Side-chain swaps in an antibody Fv modelled against a bacterial HIT family protein

The starting design was an antibody Fv placed against a helical face of a bacterial HIT family protein and the strand beside it. All structures and outcomes described here came from computation, and none was measured in an experiment.

Target sequence: MNEPDVPSYRSSTPQGSSAEECPFCRIPAHAMVAASEHGIALLDAFPITPGHTLVVPRIHVASLFELPPGVQSDLWRLVSRVRSVMAEDPRLDGFTVGVNDGIAAGQTVPHAHIHVVPRRTGDVPDPRGGVRWVVPDRAAYWER

Starting design: VH: EVQLQESGPSLVKPSQTLSLTCSVTGDSILRDSVSWIRKFPGNKLEYMGYIFYTGYTFYHPSLKSRISITRDTSKNQHYLQLSSVTTEDTATYYCANDELFYWGEGTLVTVSA VL: DIVLTQSPATLSVTPGDSVSLSCRASQSVNIFLHWYQQKSHESPRLLIKYATKLASGIPSRFSGSGSGTDFTLSINSVETEDFGMYFCQQSFLDPYTFGGGTKLEIK

Folding the sequences together gives this model.
Amino acid sequence: MNEPDVPSYRSSTPQGSSAEECPFCRIPAHAMVAASEHGIALLDAFPITPGHTLVVPRIHVASLFELPPGVQSDLWRLVSRVRSVMAEDPRLDGFTVGVNDGIAAGQTVPHAHIHVVPRRTGDVPDPRGGVRWVVPDRAAYWER
Amino acid sequence: EVQLQESGPSLVKPSQTLSLTCSVTGDSILRDSVSWIRKFPGNKLEYMGYIFYTGYTFYHPSLKSRISITRDTSKNQHYLQLSSVTTEDTATYYCANDELFYWGEGTLVTVSA
Amino acid sequence: DIVLTQSPATLSVTPGDSVSLSCRASQSVNIFLHWYQQKSHESPRLLIKYATKLASGIPSRFSGSGSGTDFTLSINSVETEDFGMYFCQQSFLDPYTFGGGTKLEIK
């Protein structure tokens, strides 16, 4: 089945790992939240919070850490720009930022992407631990 | 928020290198990322480039062969160098934070024989 | 480069008038459009960030609207201290660019 109609977000799990089939290699201009020399910011197709945004390199590589250091810095600046505009919304109280690098870490699209997840007080009962919850059995160190 | 202040010579001869310093105080994250902007006679503003707190630099393509932006984080100072200046480089030079929300006072640099 | 075209180039008004200044981008800049005021011998002063957000310390008579390619800065009941230059600037894509400015002057 082909991908569904293109909203401002990519809405399905992409097929294959080649640049031609990659959802991040051909991002239409209307889907871009912001852009830099080496990166594009776009809304996540399956947001876990309102405004969940992805920052991706323009070139197709699976791992962020295979990029030249300057490109990594440019992407991180784009993350900072996205966060700064989100921070203007007084309803947002925090941000979770992370990368799933590799299959063992849950990467399903072999094109590097950085998650920027805006957070509000009360969006979960207990926000302690943050990214530690990727390994639930070990997350709550304060209960030990 | 940050406070920025430019300093350097107000007169530079053609073919020389224009050198300016931006001294920055305030928020530690904001101090390490600086943009440079200039305003020409006639009120035209030009974004020249930046250095990000990671050390990554970007230069406007029209200036890339002549511009260098560097910093000394131990002194909270950033430096602009523009080589081979001509009278067309006469402008008021500003440093600003990365987002351009906080600006220095500006310093007029005249390039004249 | 993204070109920002401001109009009018000059706007002559009497204090108390309400005015609108236009900025049009050559391509979409989403909401990454900011407005500045610059008076003679002063540095630019941020008025509006991200198209619509009033910057800290700026009077509520200033407001911004628009997204994409068409943006407006509005001043409700112009005061004598409001005369000067107004610039738009985009931060959507490097290099950041500025509009040519609108001069707000007393009629």

Residues are numbered sequentially along each chain, not by an antibody scheme. Heavy-chain CDR-H2 lay along the target helix bearing Ser73, Trp76 and Arg77. Light-chain CDR-L1 and CDR-L2 covered target Val85 and Glu88 farther along that helix, while CDR-L3 met the target strand from Val33 to Ser36. Target Arg77 sat between the chains, contacted by both. Each variant was made from, and compared with, the best design so far, called the parent.

1. The first swap was light-chain L93K, in CDR-L3, where Leu93 had rested against target Ala35 and Ser36. The binder bearing it was predicted to engage the target far less tightly than the parent, and the swap was dropped. The variant could not be placed reliably. Target Arg58 and Arg81 lay nearby, so an added positive charge was probably repelled.

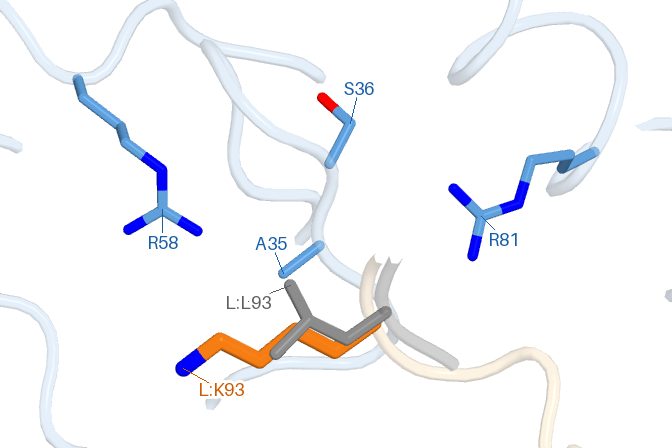
Light-chain L93K is shown with the old side chain in gray, the new one in orange, and target Ala35, Ser36, Arg58 and Arg81 in blue. Dashes in these pictures mark polar contacts in a single prediction; only those that persist from model to model count as bonds in the text.

2. Heavy-chain Y50H+D98M was combined with light-chain N30M. Heavy-chain Tyr50 had lain against and hydrogen-bonded to target Arg77, heavy-chain Asp98 had formed a salt bridge with that arginine, and light-chain Asn30 had bonded to the target Met32 backbone. Upon these swaps, the modelled complex formed far less readily, and the parent was retained. No dependable binding mode emerged. Replacing several polar partners at once may have been too costly, but no single swap could be blamed.

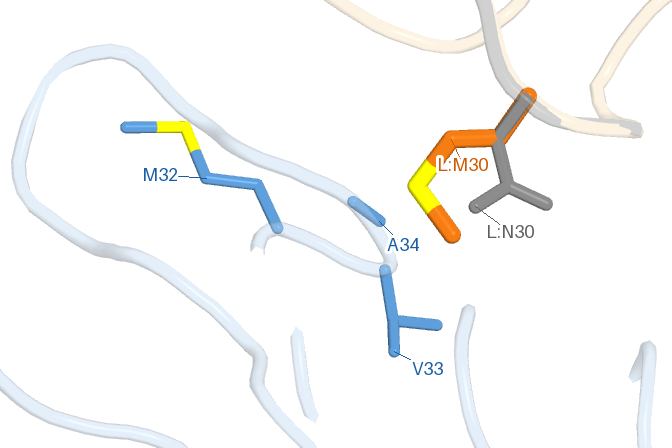
Light-chain N30M is shown near target Met32, Val33 and Ala34, with the variant laid onto the parent's pose.

3. Heavy-chain Y56F removed the hydroxyl from a CDR-H2 tyrosine that had hydrogen-bonded to target Glu37 and covered target Gly70, Ser73 and Asp74. In silico, the variant's affinity improved over the parent's, and it became the new parent. Phe56 lay against target Pro69, Gly70 and Ser73 without the hydrogen bond. This suggested that the ring's fit against the helix mattered more than the hydroxyl.

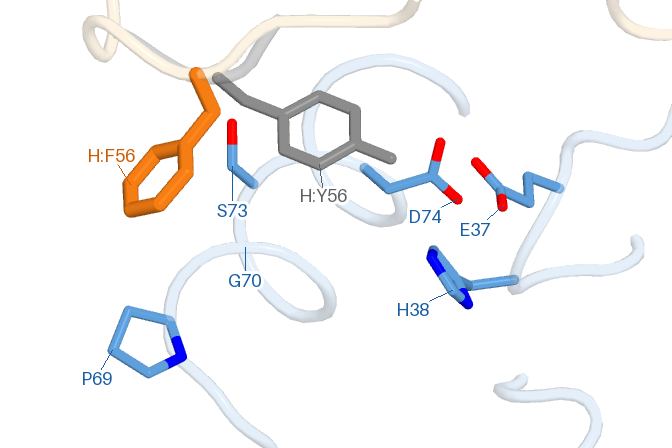
Heavy-chain Y56F is shown with target Glu37, His38, Pro69, Gly70, Ser73 and Asp74.

4. Light-chain L93D put an acid in place of the leucine beside target Ala35 and Ser36. This binder was predicted to engage the target more tightly than the parent, and the swap was carried forward. Asp93 kept the Ala35 contact and formed a salt bridge with target Arg58. Light-chain Asp94 now reached target Ser36 and the Glu37 backbone, and light-chain Tyr96 hydrogen-bonded to target Arg81. A compact polar group probably suited this spot better than leucine, letting the loop settle closer.

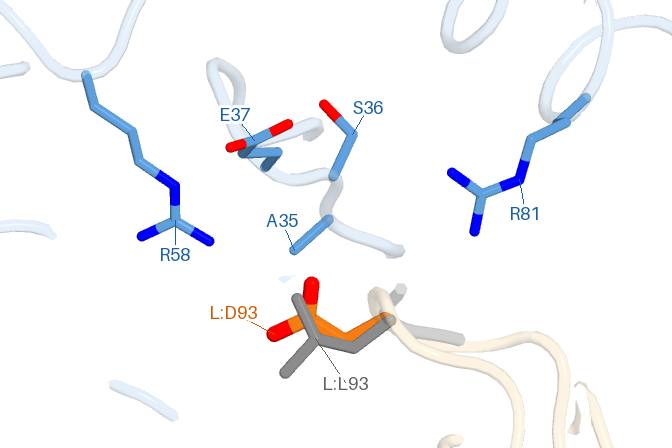
Light-chain L93D is shown with target Ala35, Ser36, Glu37, Arg58 and Arg81.

5. Light-chain D93S shortened and neutralized the residue that touched target Ala35 and paired with target Arg58. Upon this swap, the complex was predicted to form far less readily, so Asp93 stayed. Ser93 only grazed target Ala35 and Arg81, and light-chain Asp94 lost its contacts with target Ser36 and the Glu37 backbone. Serine was probably too small to support the loop against the strand.

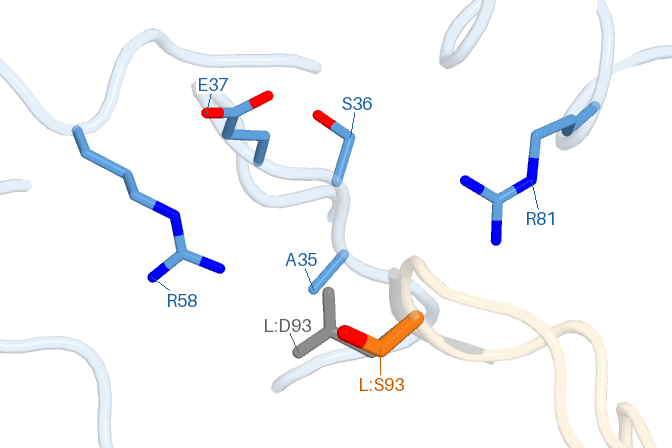
Light-chain D93S is shown with target Ala35, Ser36, Glu37, Arg58 and Arg81.

6. Heavy-chain F58L replaced a CDR-H2 ring that had rested on target Glu37. The variant's computed affinity declined sharply relative to the parent's, and Phe58 was kept. The model gave no trustworthy placement. A broad, flat side chain may have been needed here, although the Glu37 contact alone hardly explained so large a loss.

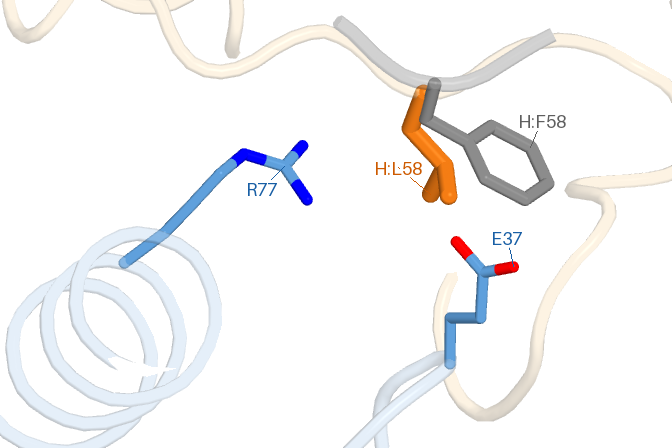
Heavy-chain F58L is shown near target Glu37 and Arg77, with the variant laid onto the parent's pose.

7. Heavy-chain E99P altered the CDR-H3 glutamate that had hydrogen-bonded to target Ser84. The binder bearing it was expected to engage the target far less tightly than the parent, and was set aside. Pro99 made no lasting target contact, although light-chain Asn30 gained a bond to the target Met32 backbone. Proline cannot accept the serine's hydrogen bond through its side chain, and it may also have distorted this short loop.

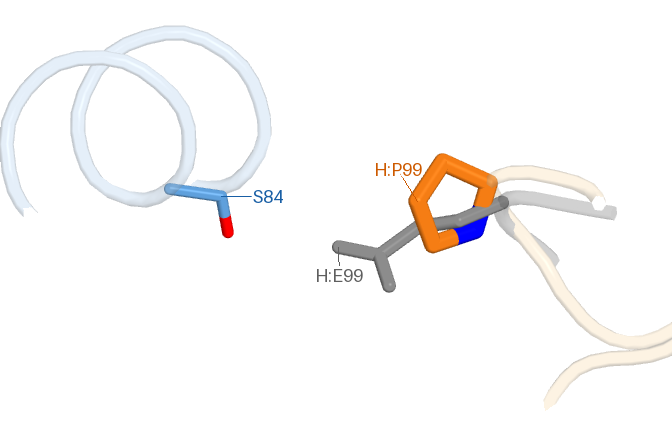
Heavy-chain E99P is shown with target Ser84.

8. Light-chain K49H+K53H+Y96W changed three positions. Framework Lys49 had formed a salt bridge with target Glu88, CDR-L2 Lys53 had brushed the same residue, and CDR-L3 Tyr96 had hydrogen-bonded to target Arg77 and Arg81. With these swaps, the modelled complex formed far less readily, and none was retained. The variant's position on the target was uncertain. Mostly neutral histidines would weaken the attraction to Glu88, and tryptophan might crowd the arginines, but these effects were not separated.

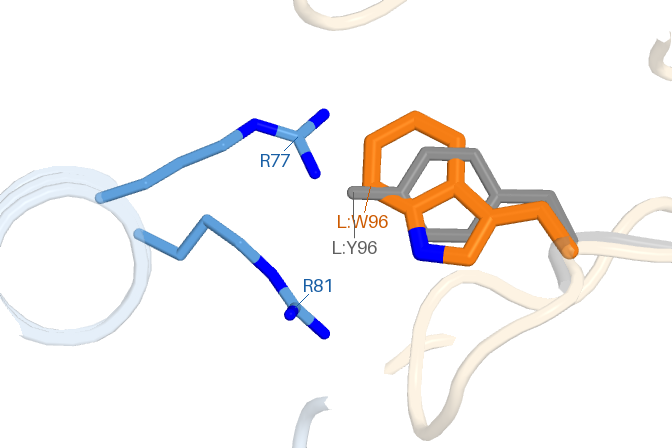
Light-chain Y96W is shown with target Arg77 and Arg81.

9. Heavy-chain F56Y was joined with light-chain S91A+D93N. In the parent, heavy-chain Phe56 covered target Gly70, Ser73 and Asp74. Light-chain Ser91 bonded through its backbone to target Arg81, and light-chain Asp93 met target Ala35 and Arg58. In silico, affinity was on par with the parent's, and the parent remained. Tyr56 kept the ring contacts and added hydrogen bonds to target Glu37 and His38, while Ala91 kept the backbone bond, which needs no particular side chain. Asn93 stayed against Ala35 and traded the salt bridge for a bond to the target Ser36 backbone, though light-chain Asp94 lost touch with Ser36. Gains and losses may have cancelled.

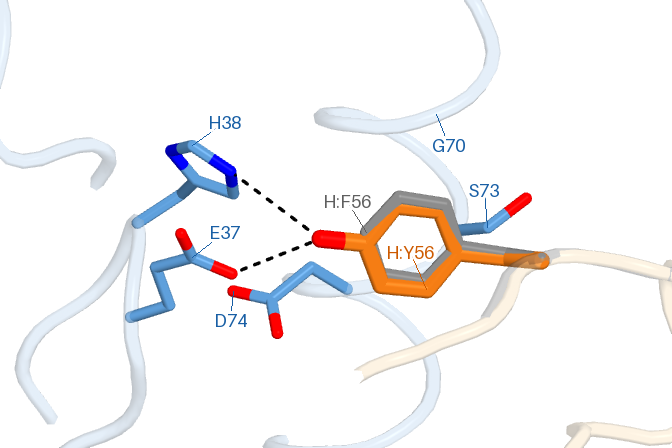
Heavy-chain F56Y is shown with target Glu37, His38, Gly70, Ser73 and Asp74.

10. Light-chain D94G removed a CDR-L3 side chain. Asp94 had formed a salt bridge with target Arg77, touched target Ser36 and bonded to the target Glu37 backbone, while lying near the like-charged target Asp74. This binder was predicted to engage the target far less tightly than the parent, so Asp94 stayed. No reliable pose was obtained. The aspartate's attractions apparently outweighed any repulsion, and glycine may also have loosened the loop.

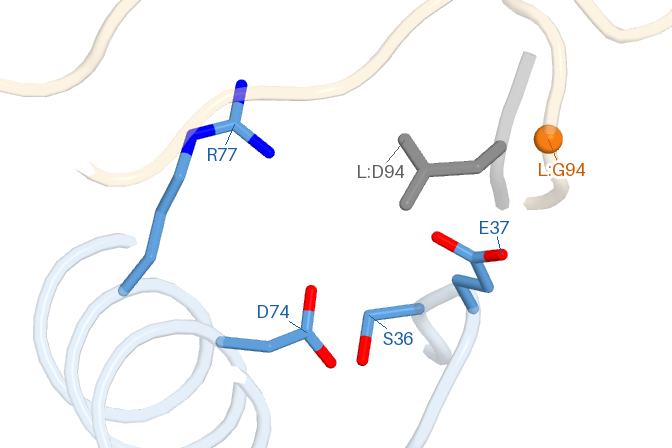
Light-chain D94G is shown near target Ser36, Glu37, Asp74 and Arg77, with the variant laid onto the parent's pose.

11. Heavy-chain Y50N+T54Y was combined with light-chain S91N. Heavy-chain Tyr50 and Thr54 had touched and hydrogen-bonded to target Arg77 and Ser73, respectively, and the light-chain Ser91 backbone had bonded to target Arg81. Upon these swaps, the complex was computed to form far less readily, and they were discarded. The variant could not be positioned with confidence. Larger residues at heavy-chain 54 and light-chain 91 may have crowded the helix, or Asn50 may have served Arg77 poorly, but the cause was unresolved.

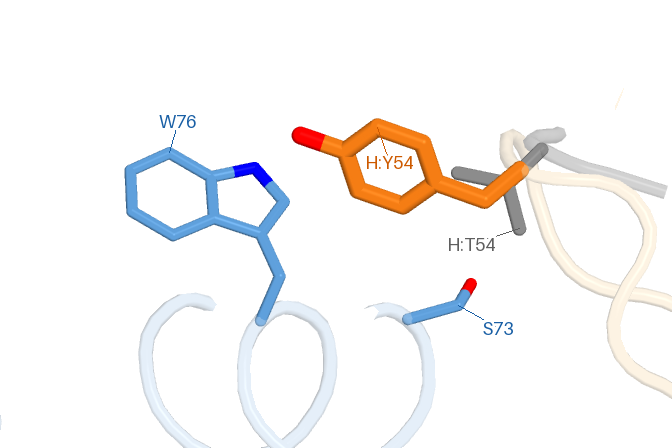
Heavy-chain T54Y is shown near target Ser73 and Trp76, with the variant laid onto the parent's pose.

12. Heavy-chain Y50D was paired with light-chain F32L+Y96F. Heavy-chain Tyr50 had contacted target Arg77, light-chain Phe32 had covered target Val33, Ala34 and Val85, and light-chain Tyr96 had hydrogen-bonded to target Arg77 and Arg81. In silico, affinity improved over the parent's, and all three swaps were carried forward. Asp50 formed a salt bridge with Arg77, Leu32 retained only Val85, and Phe96 lay against Arg81. Heavy-chain Phe52 gained contact with target Ser80, and heavy-chain Phe56 with target His38 and Arg77. Meanwhile, heavy-chain Asp98 lost its bridge to Arg77, and the light-chain Ser91 and Phe92 backbones released Arg81. An acid and closer rings plausibly suited Arg77, but the gain could be assigned only to the set.

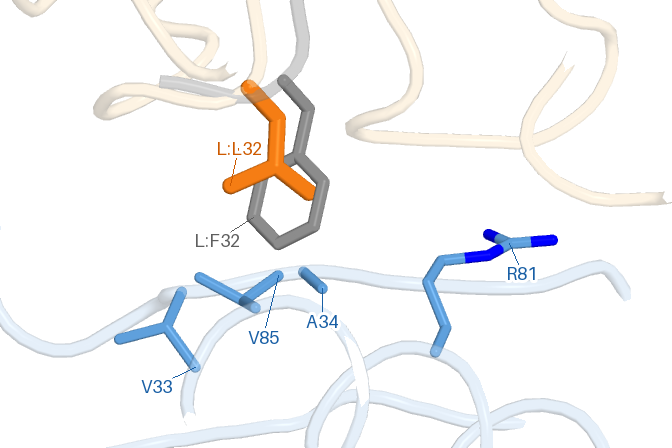
Light-chain F32L is shown with target Val33, Ala34, Arg81 and Val85.

13. Light-chain D93N, now alone, replaced the acid that touched target Ala35 and paired with target Arg58. The binder bearing it was predicted to engage the target about as tightly as the parent, which was kept. Asn93 retained the Ala35 contact without the salt bridge. Given the result with serine, size and polar shape appeared to matter more here than negative charge.

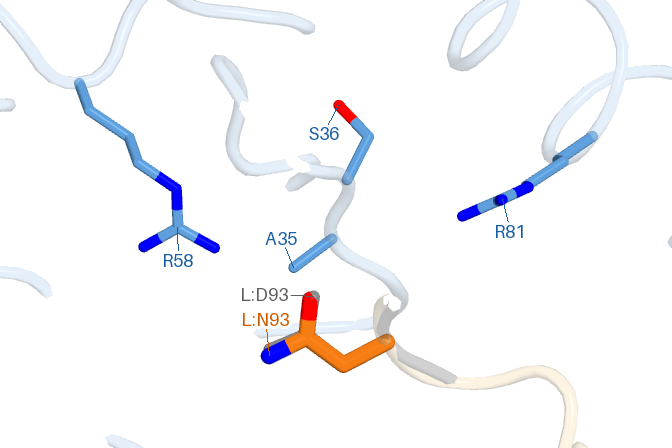
Light-chain D93N is shown with target Ala35, Ser36, Arg58 and Arg81.

14. Heavy-chain R31S+F56D was combined with light-chain D93N. Heavy-chain Arg31, in CDR-H1, had made no persistent target contact, whereas heavy-chain Phe56 had covered target His38, Gly70, Ser73, Asp74 and Arg77. Light-chain Asp93 had met target Ala35 and Arg58. With these swaps, the modelled complex formed less readily, and the parent stood. Ser31 likewise made no steady contact, Asn93 kept Ala35, and Asp56 touched and hydrogen-bonded to Ser73 alone. Since D93N by itself had changed little, losing the ring and placing an acid near Asp74 was the likeliest cause, although F56D was not isolated.

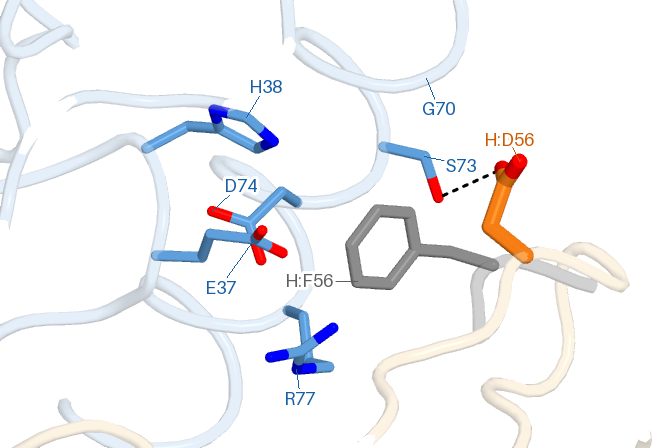
Heavy-chain F56D is shown with target Glu37, His38, Gly70, Ser73, Asp74 and Arg77.

The best design was variant 12, carrying heavy-chain Y50D+Y56F and light-chain F32L+L93D+Y96F. Its interface was modelled with confidence, and it was predicted to bind far better than the starting design.

Final design: VH: EVQLQESGPSLVKPSQTLSLTCSVTGDSILRDSVSWIRKFPGNKLEYMGDIFYTGFTFYHPSLKSRISITRDTSKNQHYLQLSSVTTEDTATYYCANDELFYWGEGTLVTVSA VL: DIVLTQSPATLSVTPGDSVSLSCRASQSVNILLHWYQQKSHESPRLLIKYATKLASGIPSRFSGSGSGTDFTLSINSVETEDFGMYFCQQSFDDPFTFGGGTKLEIK

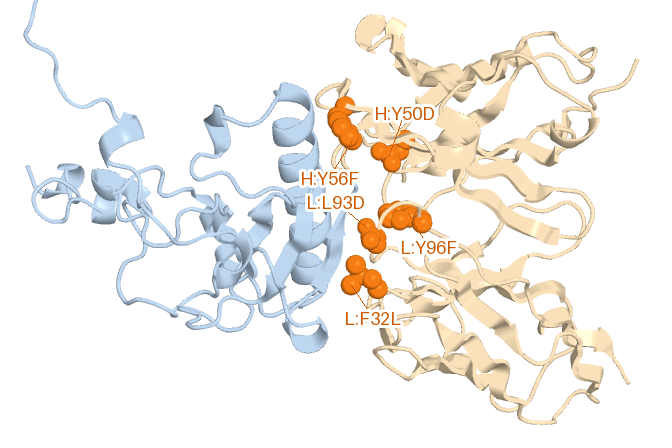
The whole final complex is shown with the target in pale blue, the binder in pale orange, and side chains that differ from the start as orange spheres.

Overall, the predictions favored acids and aromatic rings around the target's arginines. Light-chain Asp94 paired with target Arg77 and Arg81, supported by heavy-chain Asp50 and light-chain Phe96, which were tested only together with light-chain Leu32. Light-chain 93 was best filled by aspartate or asparagine against target Ala35, next to the backbone pairing made by light-chain Phe92. The target helix was served by rings at heavy-chain 52, 53 and 56, and target Glu37 by heavy-chain Phe58 and Lys64. Farther along, the favored design kept heavy-chain Glu99 at target Ser84, light-chain Leu32 and Tyr50 over target Val85, and light-chain Lys49 and Lys53 at target Glu88.

The predictions argued against lysine or serine at light-chain 93, glycine at light-chain 94, leucine at heavy-chain 58 and proline at heavy-chain 99. On the weaker evidence of combined swaps, they also discouraged an acid at heavy-chain 56 and replacing the lysines that faced target Glu88.